# NifU-like protein minibinder: what each replacement does at the interface

The target is a bacterial NifU-like protein involved in Fe-S cluster formation, possibly one domain of it, and the binder is a 65-residue minibinder.

Target sequence: MTNNTPSENSPRPPEDDPLFGRMNDPTAAAVIKGGCGDEMEFYLYIQNDRIVDIRYYTEGCDNTRASAQAVARRAKGLAITDALAISAGDIIRSGECDPAAGRHCAILAVTTFYRAVADYLLMP

Starting binder sequence: SPELFIEMFREIVAYALKHVESKEEGREFVRLMAESFAKKYGDGSIKERFKKVAEAFLKEIDAAQ

Computed backbone of the complex, before any changes:
């Protein structure tokens, strides 16, 4: 929830998002290119099985950026076991992306996040 | 070990599918995840094994009520 803009219509917040960008020396990361051509990147910094910091990067459409932001906001601060409950359905129902045009964007974001978590879990 | 990669893929996909909201969401998740694992870990036989596990998930999704 953004307490600073309760009645303001802000159509394009992702570039001002502190979670937008790439991370140097992440604990785990993943990149997936979706069927629409959008690429999604997630970077995780994990300590004691908790996501201490997370970054997303995409040059995709507004729905893709909004979906990635929604995943990152939910995941930051969570233990891995809690973060694996994040779903594309929740992002779509919340209205953070367009339920018709943005469904595949939400799926791409959640899938890329899960792939990054899998990368962490496969580490020696 | 290839067995570890396949088992992680199976476990994480099975867990994620418990939370999908539609068959189309489930199918798209399985396909993207399988492609990503195959790219990261795929030599010939490992890539084919990811495809077979993914196909089994897709059949289960299609058969579900």
């Amino acid at each position: 929830m953004t307490n600073n803009t309760p009645s303001e219509n802000s159509p394009r917040p992702p570039e001002d998002d502190p979670l937008f960008g790439r991370m140097n020396d992440p604990t785990a990361a993943a990149v997936i290119k979706g069927g629409c051509g959008d690429e999604m990147e997630f970077y995780l910094y994990i300590q004691n099985d908790r996501i201490v910091d997370i970054r997303y990067y995409t040059e995709g459409c507004d729905n893709t950026r909004a979906s990635a932001q929604a995943v990152a906001r939910r995941a930051k601060g969570l233990a891995i076991t809690d973060a694996l409950a994040i779903s594309a359905g929740d992002i779509i129902r919340s209205g953070e992306c367009d339920p018709a045009a943005g469904r595949h964007c939400a799926i791409l974001a959640v899938t890329t996040f899960y792939r990054a978590v899998a990368d962490y879990l496969l580490m020696p | 070990s290839p067995e570890l990669f396949i088992e992680m893929f199976r476990e994480i996909v099975a867990y994620a599918l418990k939370h999908v909201e539609s068959k189309e969401e489930g199918r798209e998740f399985v396909r993207l995840m399988a492609e990503s694992f195959a790219k990261k870990y795929g030599d010939g036989s490992i890539k084919e094994r990811f495809k077979k596990v993914a196909e089994a998930f897709l059949k289960e999704i299609d058969a579900a009520q």

Structures and outcomes alike are computed, not measured: each effect comes from comparing how a structure prediction model rates the interfaces before and after a change.

## 1. L32->F

This variant swaps leucine for phenylalanine at binder position 32, on helix 2. The replacement is predicted to destabilize the complex strongly. In the incumbent, L32 packs against target residues L108 and T111, both on a helix. With F32 the model no longer settles on a reliable placement of the binder, so the new contacts can't be read. Both side chains are hydrophobic, so the likelier problem is size: the larger, flat ring may not fit where leucine does. L32 stays.

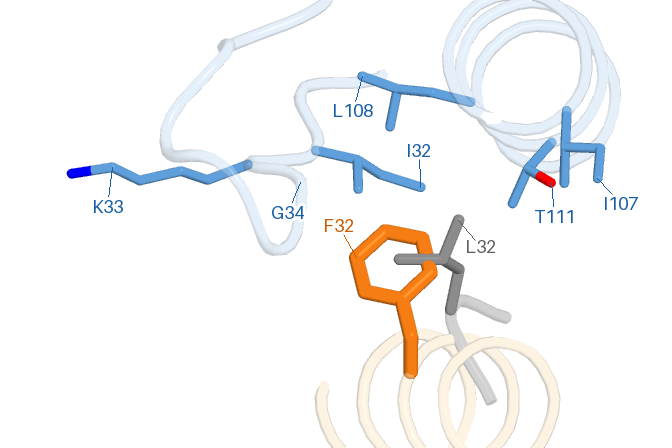
Close-up of L32->F, with the old side chain in gray, the new one in orange and target residues, including L108 and T111, in blue. The close-ups each come from a single predicted structure, whose polar contacts are dashed; the text counts only contacts that most of the models share.

## 2. E25->S

Here a glutamate on the binder's helix 2 becomes serine. The predicted effect is strongly negative. E25 packs on the target's I107, whereas S25 only grazes I107 and R103. The loss spreads to the neighboring loop, where binder E21 gives up its contact with target G89 and its salt bridge with target R93. Small gains elsewhere, Y15 on A85 and F29 on I107, don't make up for it. Serine is shorter and uncharged, which probably suits this arginine-bearing stretch of the target less well. E25 stays.

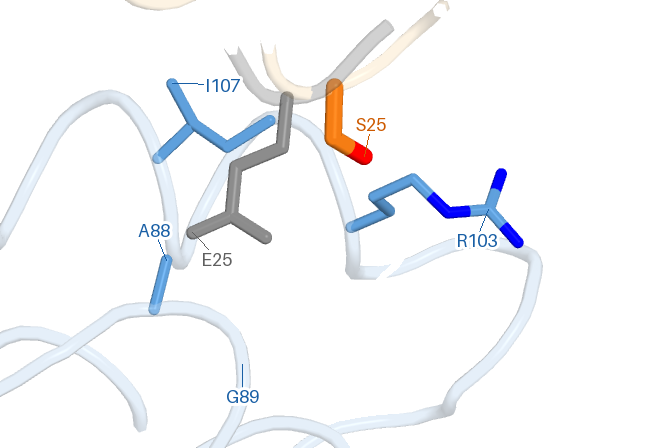
Close-up of E25->S, with target residues A88, G89, R103 and I107.

## 3. M33->T

The replacement puts threonine where methionine sits on the binder's helix 2. It is predicted to be highly deleterious. M33 reaches three target residues at once: T111, Y114 and R115. The threonine version gives no dependable binding arrangement, so there is nothing to compare contact by contact. A plausible reading is that the short, more polar threonine can't fill the space that methionine's long, flexible side chain covers. The incumbent keeps M33.

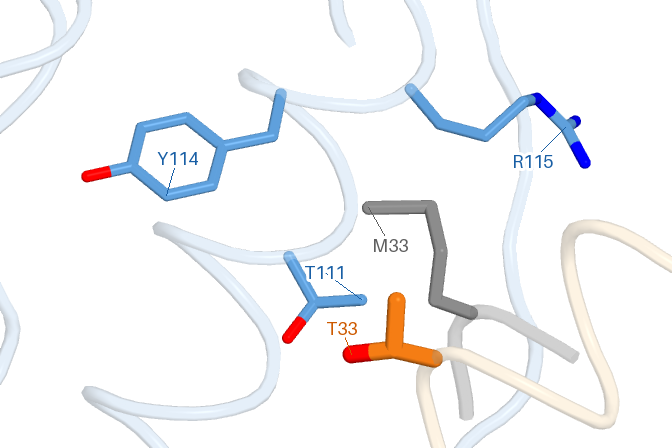
Close-up of M33->T, with target residues T111, Y114 and R115.

## 4. E28->R

This one reverses a charge: glutamate to arginine on the binder's helix 2. The model expects a large loss of stability. E28 lies against H104 and I107 of the target, and R103 is next to H104 in the sequence. With R28 the predicted pose becomes unreliable. The likely reason is electrostatic, since a positive side chain is a poor match for a patch that already carries arginine and histidine. The design goes on with E28.

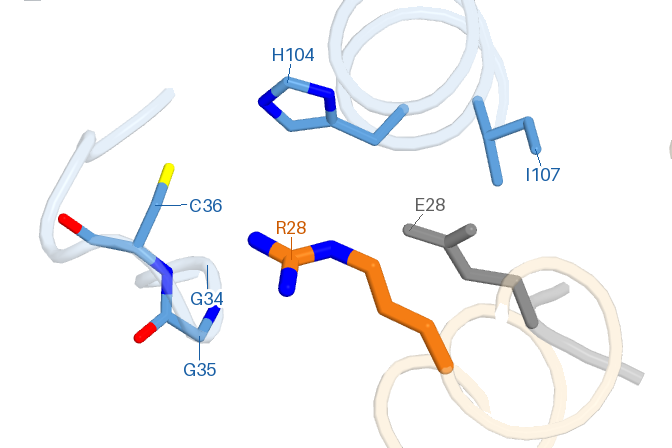
Close-up of E28->R, with target residues including H104 and I107.

## 5. F29->N

Phenylalanine gives way to asparagine in the middle of the binder's helix 2. The complex is predicted to be strongly destabilized. F29 packs on target T111 and Y114, and once it is gone the model can't place the binder with any certainty. Asparagine is smaller and polar, so it probably can't replace the hydrophobic contact that the ring makes with Y114. F29 is retained.

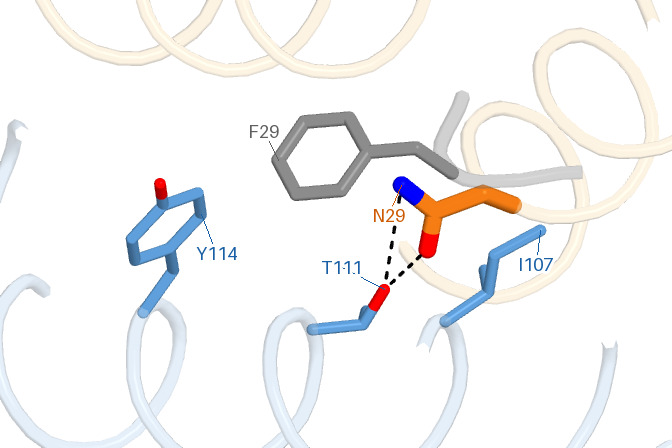
Close-up of F29->N, with target residues I107, T111 and Y114.

## 6. Y15->M and F37->V

Two replacements come together: Y15->M on helix 1 and F37->V on helix 2. The pair is predicted to be strongly deleterious. M15 makes only a glancing contact with target L84, on which Y15 packs. V37 just brushes R115 and loses A118, both of which F37 covers. Binder residues L4 and M8 also come away from L122, and E21 from G89, while the backbone of S36 gains a hydrogen bond to R115. Both new side chains make weaker contacts, but this variant can't say which one does the damage. Neither is carried forward.

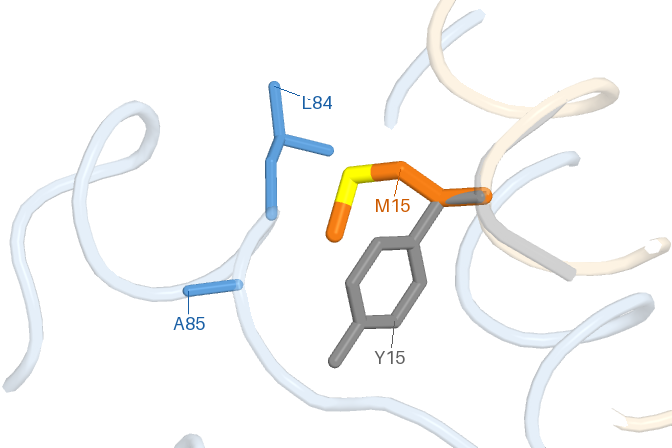
Close-up of Y15->M, with target residues L84 and A85 and the old binder laid onto the new pose.

## 7. S36->Y

Serine becomes tyrosine on the binder's helix 2. The predicted effect is negative, and large. S36 is a small residue in a tight spot: it packs on the target's I32, a strand residue, and both packs on and hydrogen bonds to R115. No trustworthy pose emerges with Y36. Tyrosine keeps a hydroxyl group, so the loss is more likely a matter of bulk than of polarity. S36 remains in the incumbent.

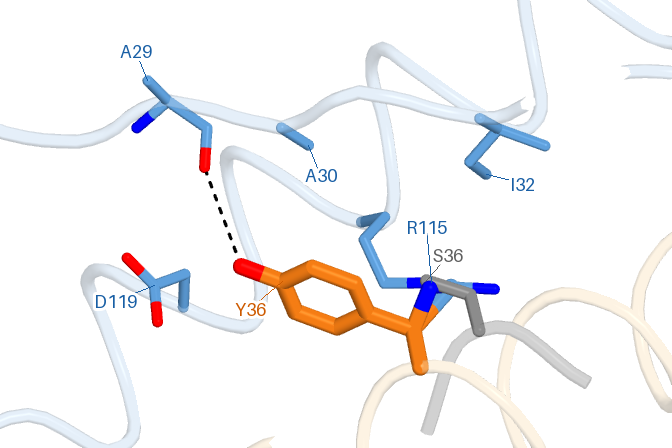
Close-up of S36->Y, with target residues including I32, R115 and D119.

## 8. E25->V

Position 25 again, now with valine in place of glutamate. The variant is predicted to be far less stable than the incumbent. E25 rests on target I107, and valine, though hydrophobic, leaves the model without a clear binding mode. Like serine, valine is shorter than glutamate and has no charge, and either loss could matter close to target R103. The glutamate is kept.

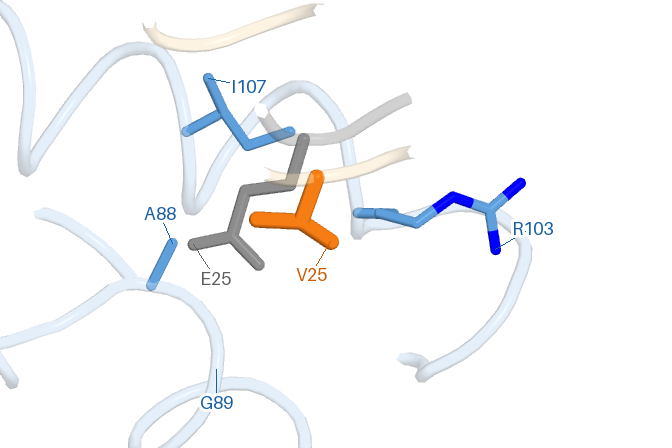
Close-up of E25->V, with target residues A88, G89, R103 and I107.

## 9. A16->E

A small alanine on the binder's helix 1 is exchanged for glutamate. This is predicted to be strongly deleterious, even though the new side chain finds partners. A16 packs on target Y114. E16 instead packs on S87 and A88, and its side chain hydrogen bonds to the backbone of A88. Y15 and F5 also pick up contacts, on A85 and A118. The cost is at the other end of the helix, where L4 and M8 leave L122 and I12 leaves A118. A longer, charged side chain here probably shifts helix 1 away from its hydrophobic contacts. A16 stays.

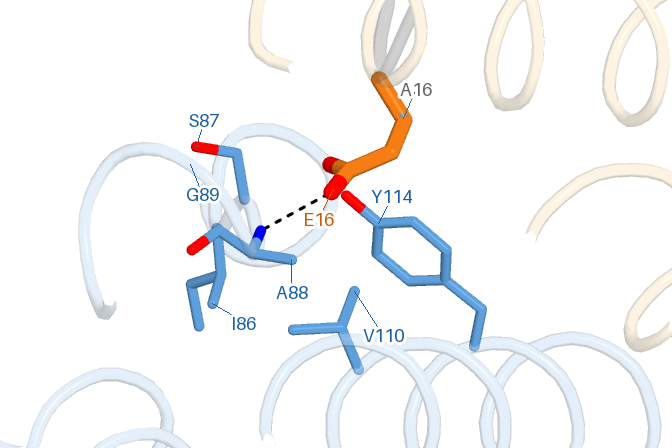
Close-up of A16->E, with target residues including S87, A88 and Y114 and the old binder laid onto the new pose.

## 10. E25->L and F29->M

This variant changes two helix 2 residues at once, glutamate 25 to leucine and phenylalanine 29 to methionine. Together they are predicted to destabilize the complex, a plain loss. L25 gains contacts, packing on R103, H104 and I107 of the target. M29 moves the other way: it packs on I107 but no longer on T111 or Y114, and L32 loses T111 as well. The lost contacts around T111 and Y114 may outweigh the gains, but the two replacements can't be separated. Both original residues are kept.

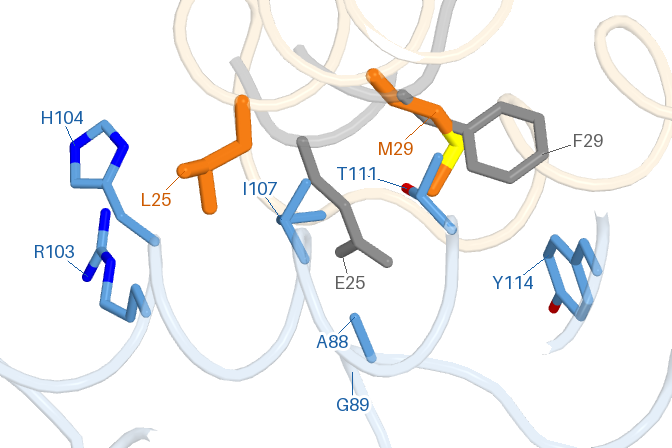
Close-up of E25->L and F29->M, with target residues including R103, H104, I107, T111 and Y114.

## 11. E28->N

Glutamate 28, on the binder's helix 2, is replaced by asparagine. The model predicts a severe loss. E28 packs on target H104 and I107; with N28 the complex has no well-defined predicted pose. Asparagine is close to glutamate in polarity but is shorter and neutral. Since arginine fails here too, the negative charge itself may be what counts beside H104. E28 stays.

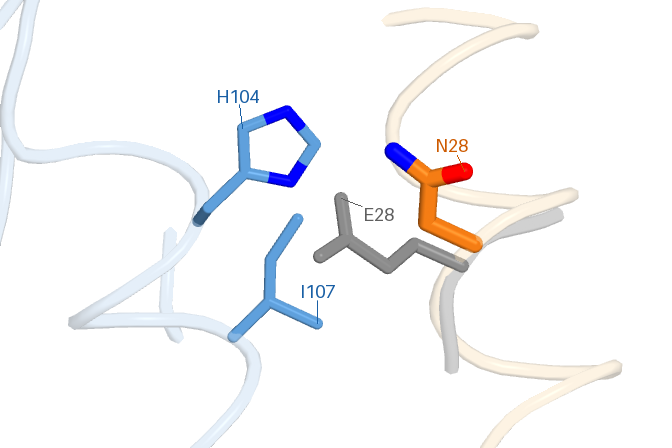
Close-up of E28->N, with target residues H104 and I107.

## 12. M8->F

Methionine becomes phenylalanine on the binder's helix 1. The replacement is predicted to be neutral. M8 packs on L121 and L122 of the target; F8 keeps both and adds A118. Elsewhere, E25 gains a salt bridge with R103. One large hydrophobic side chain seems to serve about as well as the other here. With no gain predicted, the incumbent keeps M8.

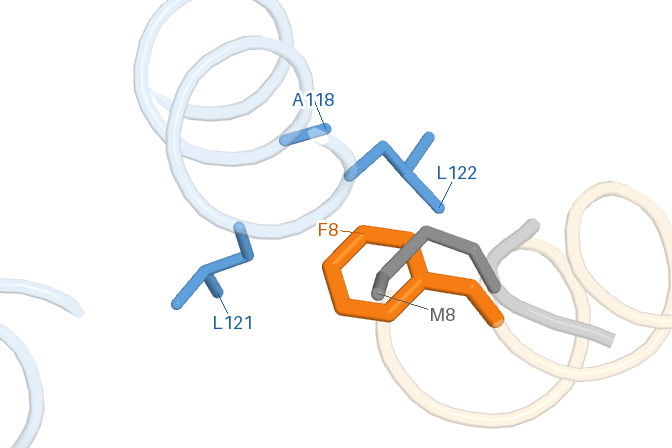
Close-up of M8->F, with target residues A118, L121 and L122.

## 13. A38->V

Alanine 38, on the binder's helix 2, becomes valine. The variant is predicted to stabilize the complex. Neither side chain has a lasting contact with the target, so any effect must be indirect. The visible shifts are minor: M8 now packs on target A118, while K40 lets go of R115. These contacts don't explain the gain. V38 is carried forward into the new incumbent.

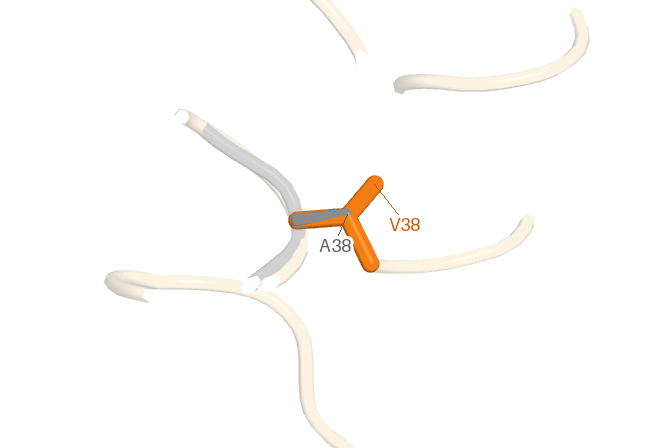
Close-up of A38->V, where no target residue is close enough to be drawn.

## 14. F37->Y

This replacement adds a single hydroxyl group to phenylalanine 37 on the binder's helix 2. It is predicted to be strongly deleterious. Y37 packs on the same two target residues as F37, R115 and A118, so the contacts give no reason for so large a drop. The added polar group may be unwelcome in this setting, but that is a guess. F37 stays.

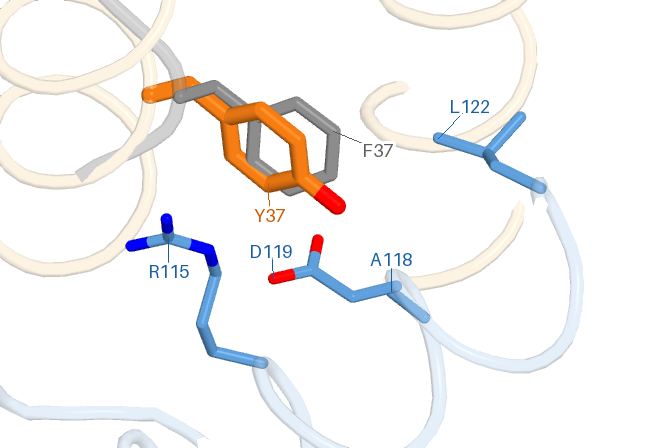
Close-up of F37->Y, with target residues R115, A118, D119 and L122.

## 15. E24->A

Glutamate 24, at the start of the binder's helix 2, is cut back to alanine. The predicted effect is neutral. Neither residue holds a steady contact with the target, which fits the result. Unlike its neighbor E25, this glutamate seems to contribute little to the interface. The incumbent is unchanged.

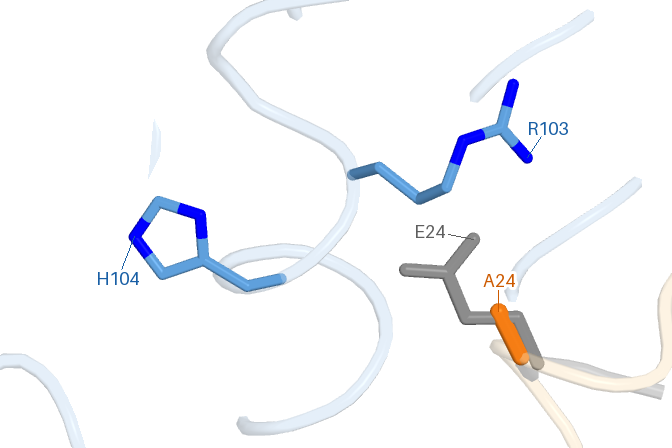
Close-up of E24->A, with target residues R103 and H104.

## 16. H19->G

Histidine 19, near the end of the binder's helix 1, is replaced by glycine. The model rates this as beneficial. H19 packs on S87, in a target loop. G19 gives up that side-chain contact, and its backbone forms a hydrogen bond with the backbone of target G89. K40 regains R115, while M8 loses A118. Without a side chain, glycine probably lets the two backbones come close. G19 joins V38 in the incumbent.

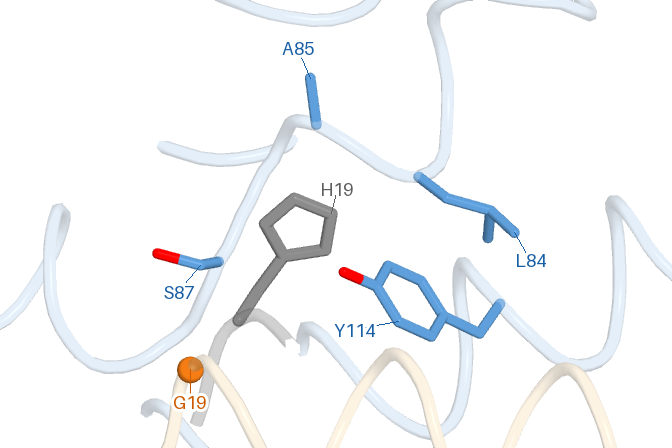
Close-up of H19->G, with target residues L84, A85, S87 and Y114.

## 17. Y15->A

The large tyrosine 15 on the binder's helix 1 shrinks to alanine. This is predicted to be beneficial. A15 still packs on target L84, just as Y15 does, and M8 is back on A118. The tyrosine's extra bulk therefore appears unnecessary, and the smaller residue may let helix 1 sit more comfortably. A15 is carried forward.

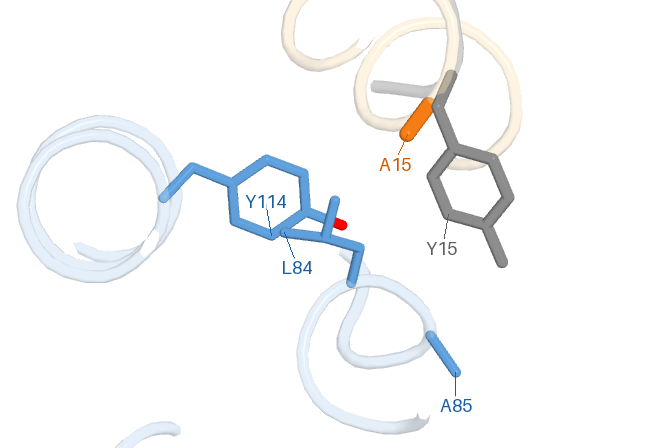
Close-up of Y15->A, with target residues L84, A85 and Y114.

## 18. F5->H and A16->G

Two helix 1 replacements arrive together, phenylalanine 5 to histidine and alanine 16 to glycine. The combination is predicted to stabilize the complex further. H5 keeps the packing on target L122. G16 barely meets Y114, on which A16 packs, and S36 no longer packs on R115. The listed contacts get no richer, so they don't account for the gain, and it can't be assigned to either replacement. Both H5 and G16 enter the incumbent.

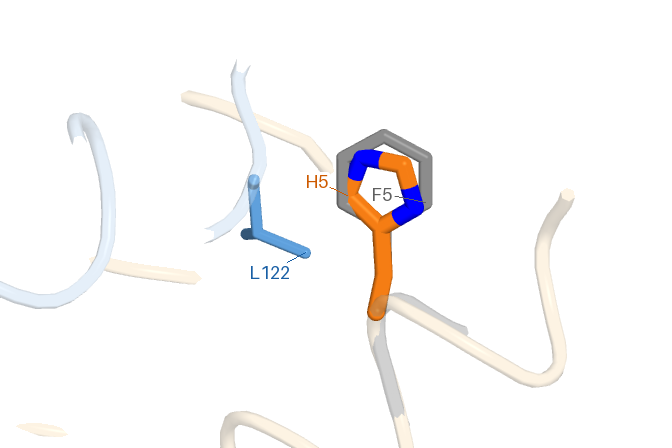
Close-up of F5->H, with target residue L122.

## 19. G16->F

The new glycine 16 on the binder's helix 1 is replaced by phenylalanine. The predicted effect is negative. F16 packs on I107, V110 and Y114 of the target, far more than glycine touches. In exchange, F29 loses Y114, L32 loses L108, and the backbone of S36 loses its hydrogen bond to R115. The bulky ring probably pushes helix 2 out of its better position. G16 stays.

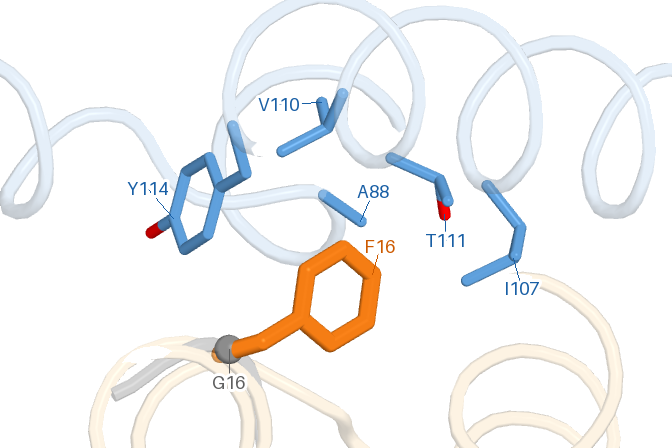
Close-up of G16->F, with target residues including I107, V110 and Y114.

## The best design

The overall best is the variant from section 18, which carries F5->H, Y15->A, A16->G, H19->G and A38->V. It is predicted to be far better than the starting design.

Final binder sequence: SPELHIEMFREIVAAGLKGVESKEEGREFVRLMAESFVKKYGDGSIKERFKKVAEAFLKEIDAAQ

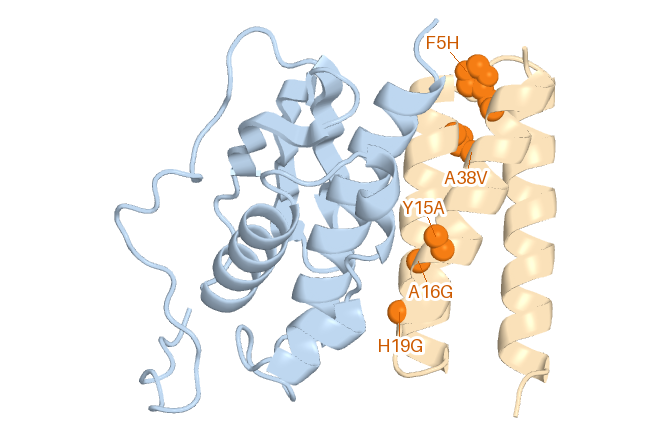
The whole final complex, with the target in pale blue, the binder in pale orange and the side chains that differ from the start as orange spheres.

## What this target wants from a binder

The predictions favor a helix 2 that is left largely alone. F29, L32 and M33 lie along target residues L108, T111, Y114 and R115, and the model favors keeping exactly these hydrophobic side chains: a polar residue at 29 or 33, or a larger ring at 32, costs a great deal. F37 covers R115 and A118, and even a tyrosine there is predicted to be harmful. S36 should stay small beside I32 and R115.

Acidic residues suit the target's basic patch. E25 and E28 sit near R103, H104 and I107, and no replacement tried at either position helps, although leucine at 25 was only tested together with a change at 29. In the final model, E21 and E25 both form salt bridges with R103, and E21 also forms one with R93. E24, by contrast, looks free to change.

On helix 1, the predictions favor small residues where the helix runs close to the target. Alanine is enough at 15 against L84, and glycine at 19 allows a backbone hydrogen bond with G89. Position 16 should avoid both glutamate and phenylalanine; glycine is acceptable there, though its own benefit is unproven because it came with F5->H. Position 8 needs a large hydrophobic side chain against L121 and L122, and methionine and phenylalanine do about equally well. The broader lesson is that more contact isn't always better: a new side chain that gains its own contacts can still cost the complex if those around it lose theirs.